# Reading a STAS domain surface through edits to a minibinder

How does a binder cover a greasy patch when charged groups crowd its edges? Burying hydrocarbon is favorable, but stripping water from a charge is costly unless a partner replaces it. That was the problem posed by a STAS domain-containing protein from Streptomycetaceae, whose site mixed hydrophobic side chains with acidic loops and arginine-bearing helices.

The target sequence: MTLSDRFRSRPAPPPVLAPQGEFDLNTLAPLEAEIEAAIAQRCGVVLDASNITFADSTFLRLVLATHHRTDLRIAAPSPAVSRLFHIVGANAVLRLFPTLEDALAH

The starting minibinder, 94 residues long: DWKEKFATFKDDQDRLYLAFLVAVYSFQRAKDGFSPTAQAVFKEIIQAIRDEIKRDPGRPFEEVVAETRARLEAARPRLSDREFRAFKEILFGD

Predicted starting complex, target first:
């Protein structure tokens, strides 16, 4: 970090959420609460989707709603999440990154 | 539209997954109009479909649909006539 960076740049890093397991109409509420809290920080949101093992349209709705409310970056989507996004075409509108490191560099 | 996208799938598991996604979406839009018992019935039916989506090897789509119809019929006493008709539309497009 240069001296110039110290004086010009101390933006808060975006919160990183790394949910694990299955996310559907029965299990979505805790993730929804975490996203609400993250949006309130007004620094964007990074969703590490590498450990999501199942997802349904309630998860998709939450992700799309979040995308419209803040700068949402989705990192390392698992096979389950990739399948969901491909099947419905959401990959055309969401900001997807192959790794968490890539998502954080933006 | 989901109906056009559904017609392009050749894999029964992908067809089942898309049908599941549409049904869950439709239910969530309408759920405030359902009794707590009806909501529990829908969740039981959806859990059974989700189990079939995860099955390896998968089953023919039409077999899963037929079983899902039977499950809804068995649950009929727990639903009002309006709720039963709504579930037929949500799950099967009837």
């Amino acid at each position: 970090m240069t001296l110039s960076d110290r004086f010009r740049s101390r933006p808060a890093p975006p919160p990183v959420l790394a949910p694990q397991g299955e996310f559907d109409l029965n299990t979505l509420a805790p993730l929804e609460a975490e996203i609400e809290a993250a949006i309130a920080q007004r620094c964007g949101v990074v969703l590490d989707a590498s450990n999501i093992t199942f997802a349904d349209s309630t998860f998709l709705r939450l992700v799309l709603a979040t995308h419209h409310r803040t700068d949402l970056r989705i990192a390392a989507p698992s096979p389950a999440v990739s399948r969901l996004f491909h099947i419905v075409g959401a990959n055309a509108v969401l900001r997807l990154f192959p790794t968490l490191e890539d998502a954080l560099a933006h | 539209d989901w109906k056009e996208k559904f017609a392009t799938f050749k894999d029964d598991q992908d067809r089942l997954y898309l049908a599941f996604l549409v049904a869950v979406y439709s239910f969530q839009r309408a759920k405030d109009g359902f009794s707590p018992t009806a909501q529990a019935v829908f969740k039981e039916i959806i859990q059974a479909i989700r189990d079939e989506i995860k099955r390896d090897p998968g089953r023919p789509f039409e077999e899963v649909v037929a079983e899902t119809r039977a499950r809804l019929e068995a649950a009929r006493p727990r639903l009002s006539d309006r709720e039963f008709r709504a579930f037929k539309e949500i799950l099967f497009g009837d």

All structures and binding effects here were computed rather than measured, and may be mistaken.

At the start, the binder's second helix laid Tyr17, Phe20 and Leu21 across target Phe54, Asp56, Leu84 and Ile87, while binder Asp14 paired with target Arg83. From the third helix, Arg50 and Lys54 reached the acidic loop holding target Glu22 and Asp24. Each design was built on, and compared with, the best so far, which we will call the incumbent.

## 1. Arg29Lys

Arg29Lys was predicted to leave binding about the same. Binder Arg29, on the second helix, had sat near the like charge of target Arg61, whereas lysine made no lasting contact with the target. That repulsion may have cost little, and the starting design remained the incumbent.

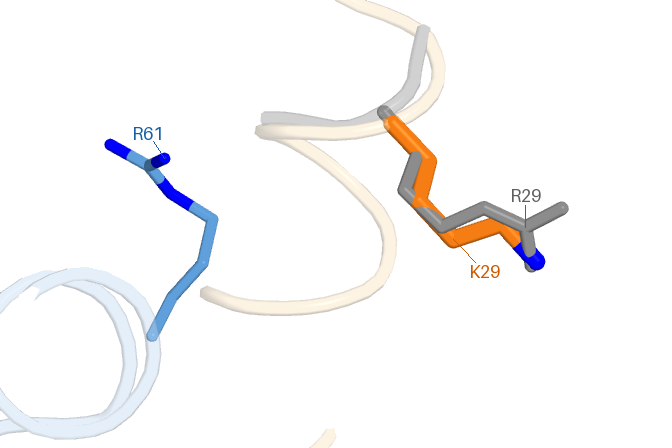
Arg29Lys is shown near target Arg61, with the old side chain gray, the new one orange and the target blue. These views use one predicted model apiece and draw its polar contacts as dashes; the description keeps to bonds found in a majority of the models.

## 2. Asp14Glu/Leu21Glu/Lys43Glu

Together, Asp14Glu/Leu21Glu/Lys43Glu were predicted to weaken binding greatly. In the incumbent, Asp14 paired with target Arg83, Leu21 nestled against target Asp56, Ser57 and Leu84, and Lys43 leaned on target Leu25. The variant could not be placed reliably. Burying a carboxylate beside Asp56 was a plausible penalty, but the three edits could not be separated.

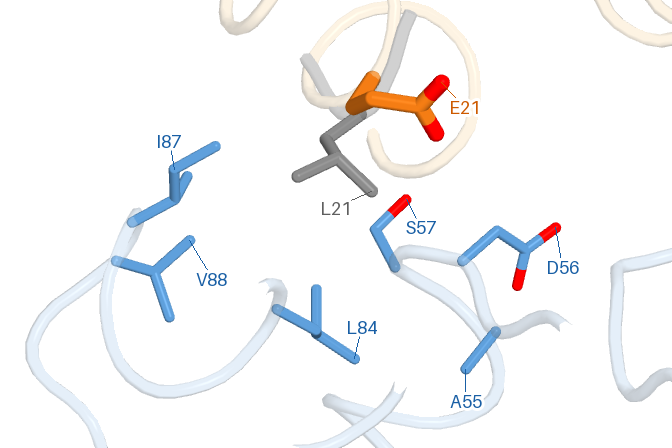
Leu21Glu is overlaid on the incumbent's pose, among target Asp56, Ser57, Leu84 and Ile87.

## 3. Val24Glu

With Val24Glu, predicted binding hardly moved. Binder Val24 had rested against target Leu25. Glutamate instead hydrogen-bonded to target Ser57, but approached the negative charge of target Asp56, and binder Leu21 lost its backbone hydrogen bond to Ser57. Gains and losses seemingly cancelled, and valine stayed.

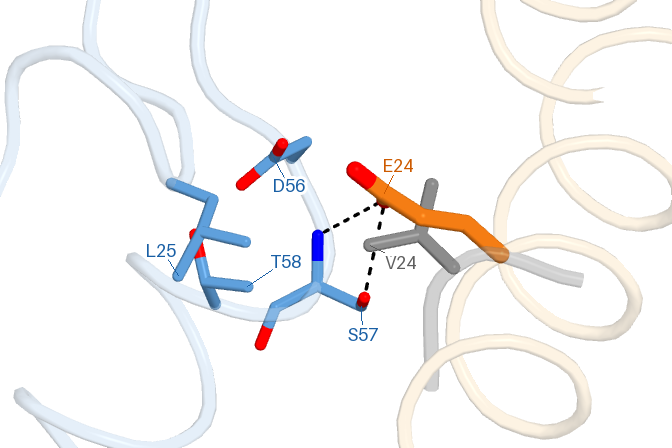
Val24Glu is shown with target Leu25, Asp56, Ser57 and Thr58.

## 4. Gln28Asp

Gln28Asp was predicted to strengthen binding. Farther along the second helix, binder Gln28 had lain against target Thr58. Aspartate kept that contact and added a salt bridge to target Arg61. Giving the arginine an opposite charge in place of a neutral amide probably explained the gain, and this design became the incumbent.

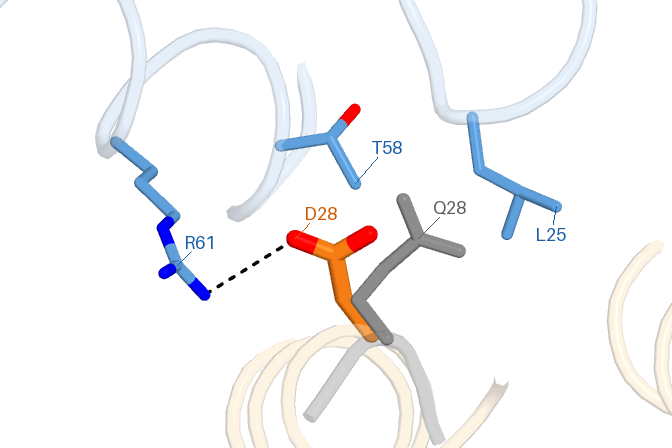
Gln28Asp is shown with target Leu25, Thr58 and Arg61.

## 5. Asp14Ala/Leu18Gly/Leu21Glu

For Asp14Ala/Leu18Gly/Leu21Glu, the prediction was much weaker binding. No dependable model of the complex emerged, so we can reason only from the old contacts. Alanine removed the charge facing target Arg83, glycine could loosen the helix where Leu18 had grazed target Ile87, and glutamate again put an acid near target Asp56 and Leu84. Any of these might have contributed, and none was kept.

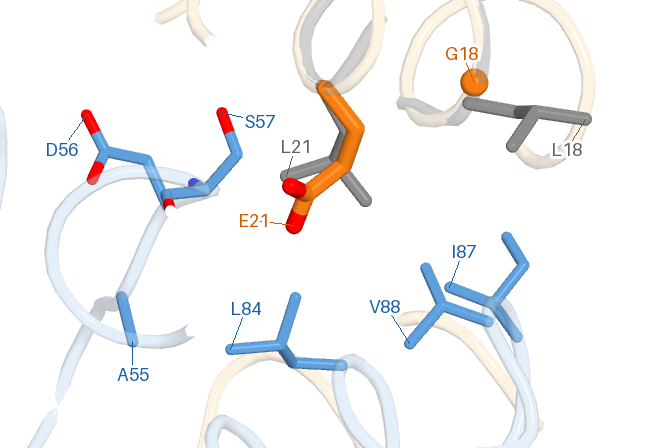
Leu21Glu and Leu18Gly are overlaid on the incumbent's pose, near target Asp56, Leu84 and Ile87.

## 6. Asp14Glu/Val24Trp/Arg50Asp

The combination Asp14Glu/Val24Trp/Arg50Asp was predicted to weaken binding sharply. Binder Arg50 had formed salt bridges with target Glu22 and Asp24, so aspartate presumably turned attraction into repulsion. The longer acid at binder position 14 and the bulky ring at 24 could also have interfered. With no trustworthy placement, the causes stayed entangled, and the incumbent stood.

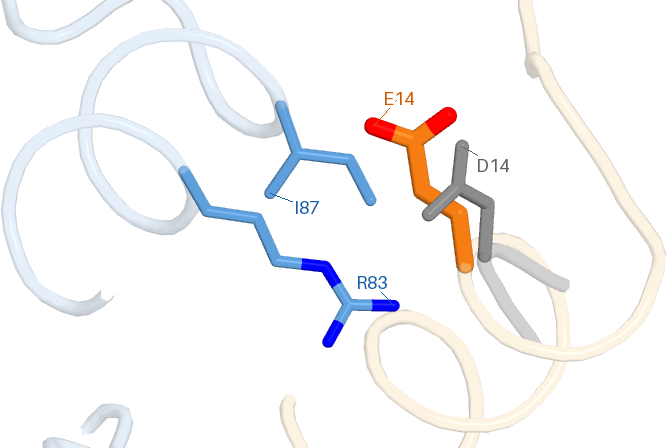
Asp14Glu is overlaid on the incumbent's pose, beside target Arg83 and Ile87.

## 7. Val24Ser

Val24Ser was predicted to weaken binding severely. Valine had touched target Leu25, and the serine variant found no convincing fit. Lost hydrophobic contact could not be the whole story, because glutamate had been tolerated here in the starting design. Perhaps glutamate reached compensating partners that serine could not, or better supported the helix. Valine was retained.

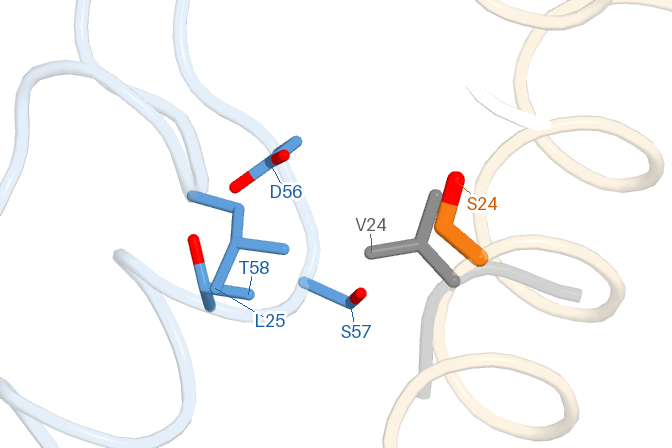
Val24Ser is shown with target Leu25, Asp56, Ser57 and Thr58.

## 8. Tyr17Phe/Leu21Val/Asp28Phe

Predicted binding weakened drastically with Tyr17Phe/Leu21Val/Asp28Phe. The edits removed the hydroxyl suited to hydrogen-bonding with the backbone of target Ala55, shortened the side chain against target Leu84, and took away the acid paired with target Arg61. The variant's position on the target was uncertain, and no single loss could be blamed. The incumbent was unchanged.

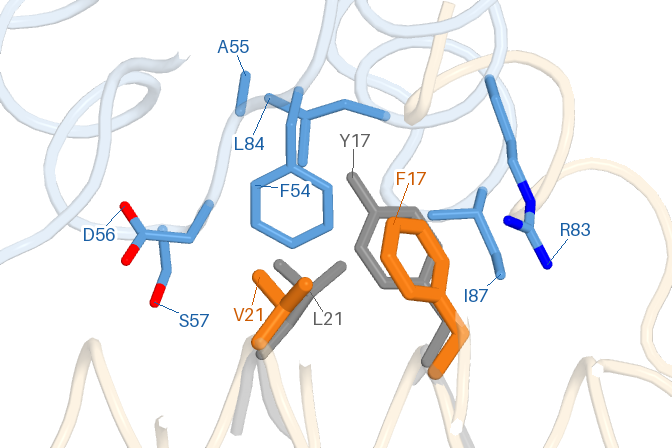
Leu21Val and Tyr17Phe are overlaid on the incumbent's pose, with target Ala55, Asp56, Arg83 and Leu84.

## 9. Arg50Lys

Arg50Lys was predicted to strengthen binding greatly. Like arginine, this third-helix lysine bridged target Glu22 and Asp24 and lay against target Phe54. Elsewhere, binder Phe27 replaced Val24 against target Leu25. Lysine's compact charged tip may have fitted the acids better, though such similar contacts did not explain so large a gain. The new incumbent carried Asp28 and Lys50.

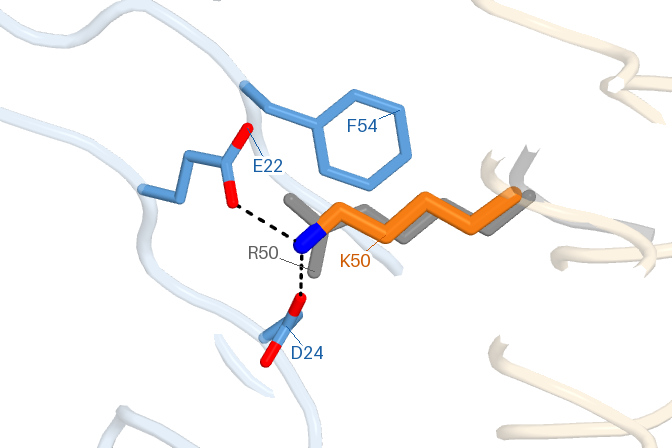
Arg50Lys is shown with target Glu22, Asp24 and Phe54.

## 10. Gln13Ile

Gln13Ile gave a prediction of weaker binding. Early in the second helix, Gln13 had shared a backbone hydrogen bond with target Arg83, which isoleucine only brushed. Binder Lys5 also lost its hydrogen bond to the backbone of target Ile87. The branched side chain may have shifted this end of the interface, and the edit was dropped.

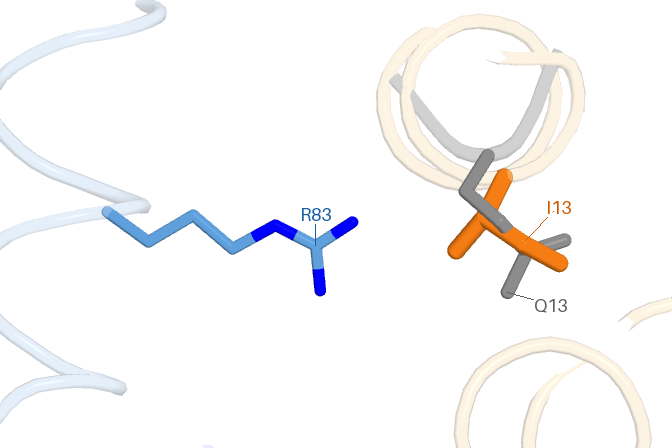
Gln13Ile is shown beside target Arg83.

## 11. Lys54Tyr

The edit Lys54Tyr was predicted to weaken binding. Binder Lys54 had both touched target Phe54 and formed a salt bridge with target Glu22. Tyrosine preserved only the packing, and binder Gln13 lost its bond to target Arg83. This suggested that the charge mattered here, and lysine stayed.

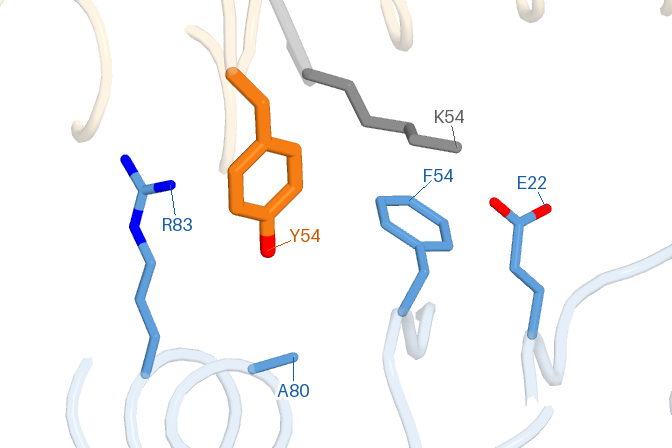
Binder Lys54Tyr is shown with target Glu22, Phe54, Ala80 and Arg83.

## 12. Asp14Phe

Asp14Phe was predicted to weaken binding by a wide margin. Aspartate had supplied a salt bridge to target Arg83, and the variant could not be positioned with confidence. Unlike the earlier edits at this position, this one came alone, although lost charge and added bulk both remained possible causes. The incumbent kept its aspartate.

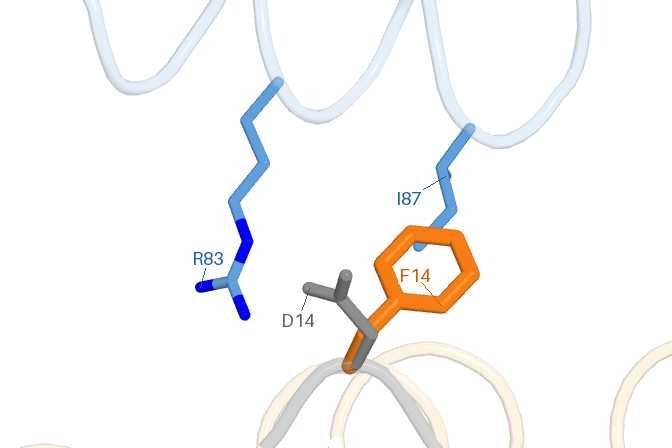
Asp14Phe is overlaid on the incumbent's pose, beside target Arg83 and Ile87.

## 13. Lys43Thr

Lys43Thr made little difference to predicted binding. From the third helix, lysine had rested on target Leu25 and Asn26, while the shorter threonine scarcely reached Asn26. Lysine's packing apparently contributed little, but threonine offered no advantage and was not carried forward.

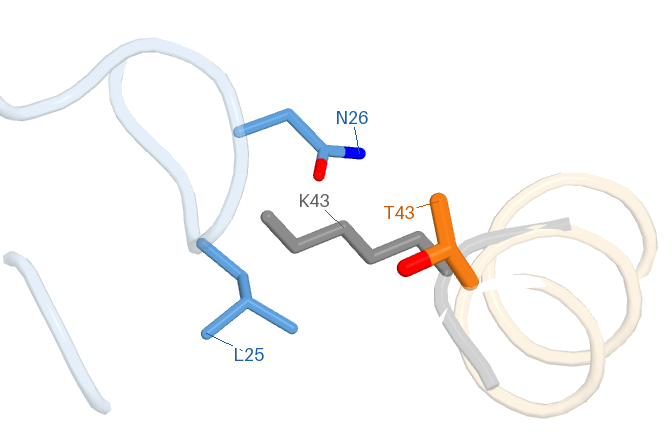
Lys43Thr is shown with target Leu25 and Asn26.

## 14. Lys50Tyr

With Lys50Tyr, binding was predicted to weaken steeply. Tyrosine touched target Asp24 and Phe54 and hydrogen-bonded to target Asp56, but the salt bridges to Glu22 and Asp24 vanished. Binder Phe20 also lost its hold on Phe54 and Asp56. New contacts between the third helix and target Leu25 and Asn26 apparently could not compensate, and Lys50 remained.

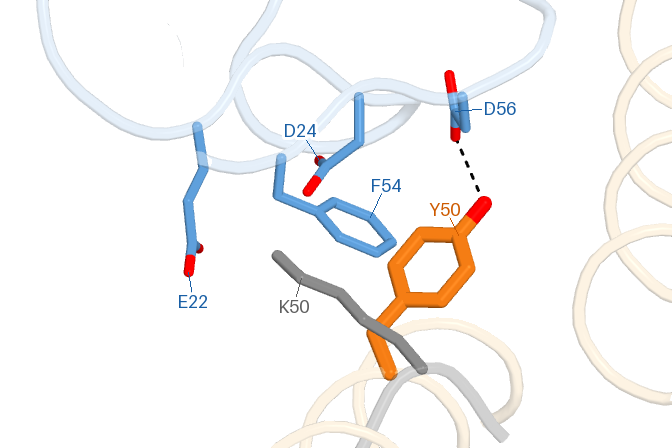
Lys50Tyr is shown with target Glu22, Asp24, Phe54 and Asp56.

## 15. Lys5Ala/Leu21Pro/Ile53Leu

Lys5Ala/Leu21Pro/Ile53Leu was predicted to weaken binding greatly. Binder Lys5 had hydrogen-bonded to the backbone of target Ile87, Leu21 had shared a backbone hydrogen bond with target Ser57, and Ile53 had only skimmed target Phe54 and Arg83. Proline, which disrupts helices, was the natural suspect, but it was not tested alone and no reliable complex emerged. The incumbent held.

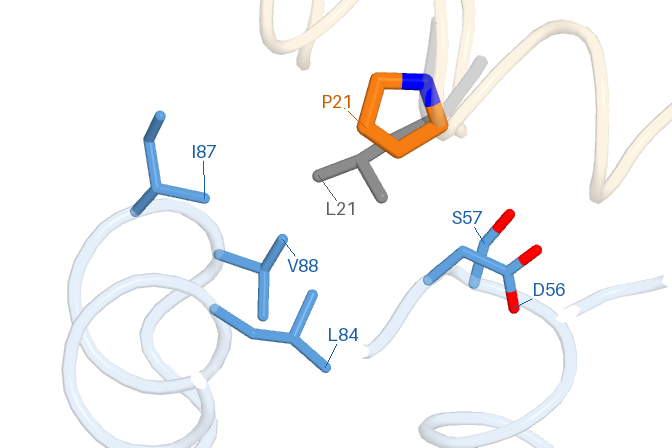
Leu21Pro is overlaid on the incumbent's pose, among target Asp56, Ser57, Leu84 and Ile87.

## 16. Leu18Arg/Tyr25Phe/Lys43Arg

Leu18Arg/Tyr25Phe/Lys43Arg was predicted to strengthen binding. Binder Arg18 settled against target Ile87, where leucine had made no persistent contact. Binder Arg43 kept lysine's packing and added hydrogen bonds to target Asn26 and the backbone of target Leu25. On the other side of the balance, binder Phe25 lost tyrosine's backbone hydrogen bond to target Ser57, and binder Lys5, Phe9 and Gln13 also gave up contacts. Arginine's reach and hydrogen-bond donors may have outweighed those losses, although no edit could be credited individually. All three were kept.

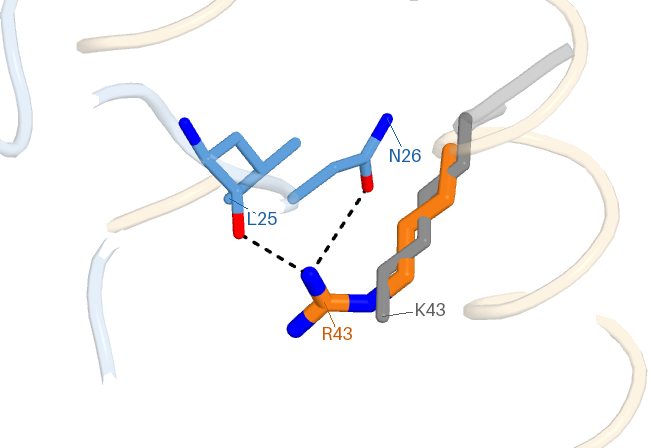
Lys43Arg is shown with target Leu25 and Asn26.

## What this target wants from a binder

Design 16 was the best overall. It carried Leu18Arg/Tyr25Phe/Gln28Asp/Lys43Arg/Arg50Lys and was predicted to bind far more strongly than the start.

Its sequence: DWKEKFATFKDDQDRLYRAFLVAVFSFDRAKDGFSPTAQAVFREIIQAIKDEIKRDPGRPFEEVVAETRARLEAARPRLSDREFRAFKEILFGD

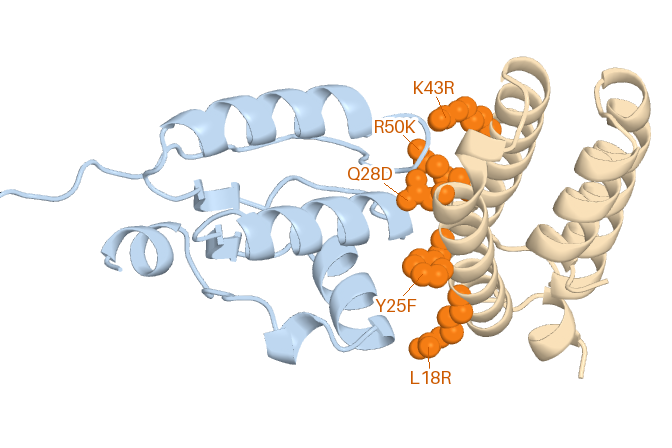
The whole final complex is shown with the target pale blue, the binder pale orange and the side chains that differ from the start as orange spheres.

The predictions favored a hydrophobic center, with binder Tyr17, Phe20 and Leu21 covering the surface around target Phe54, Leu84 and Ile87. The evidence for that center was indirect, resting on modelled contacts and combined edits. Around it, they favored matched charges: aspartates at binder positions 14 and 28 for target Arg83 and Arg61, and lysines at 50 and 54 for the loop bearing target Glu22 and Asp24. Shape seemed to count too, since lysine far outperformed arginine at 50. Binder position 43 was more forgiving, and arginines there and at 18 were favored as part of a combination.

The predictions argued against aromatic rings in place of the binder's charges at 14, 50 and 54, against serine at 24, and against isoleucine at 13. Every combination that replaced Leu21 also fared badly. On this surface, they favored keeping the greasy patch covered while giving the charges at its rim well-fitting partners.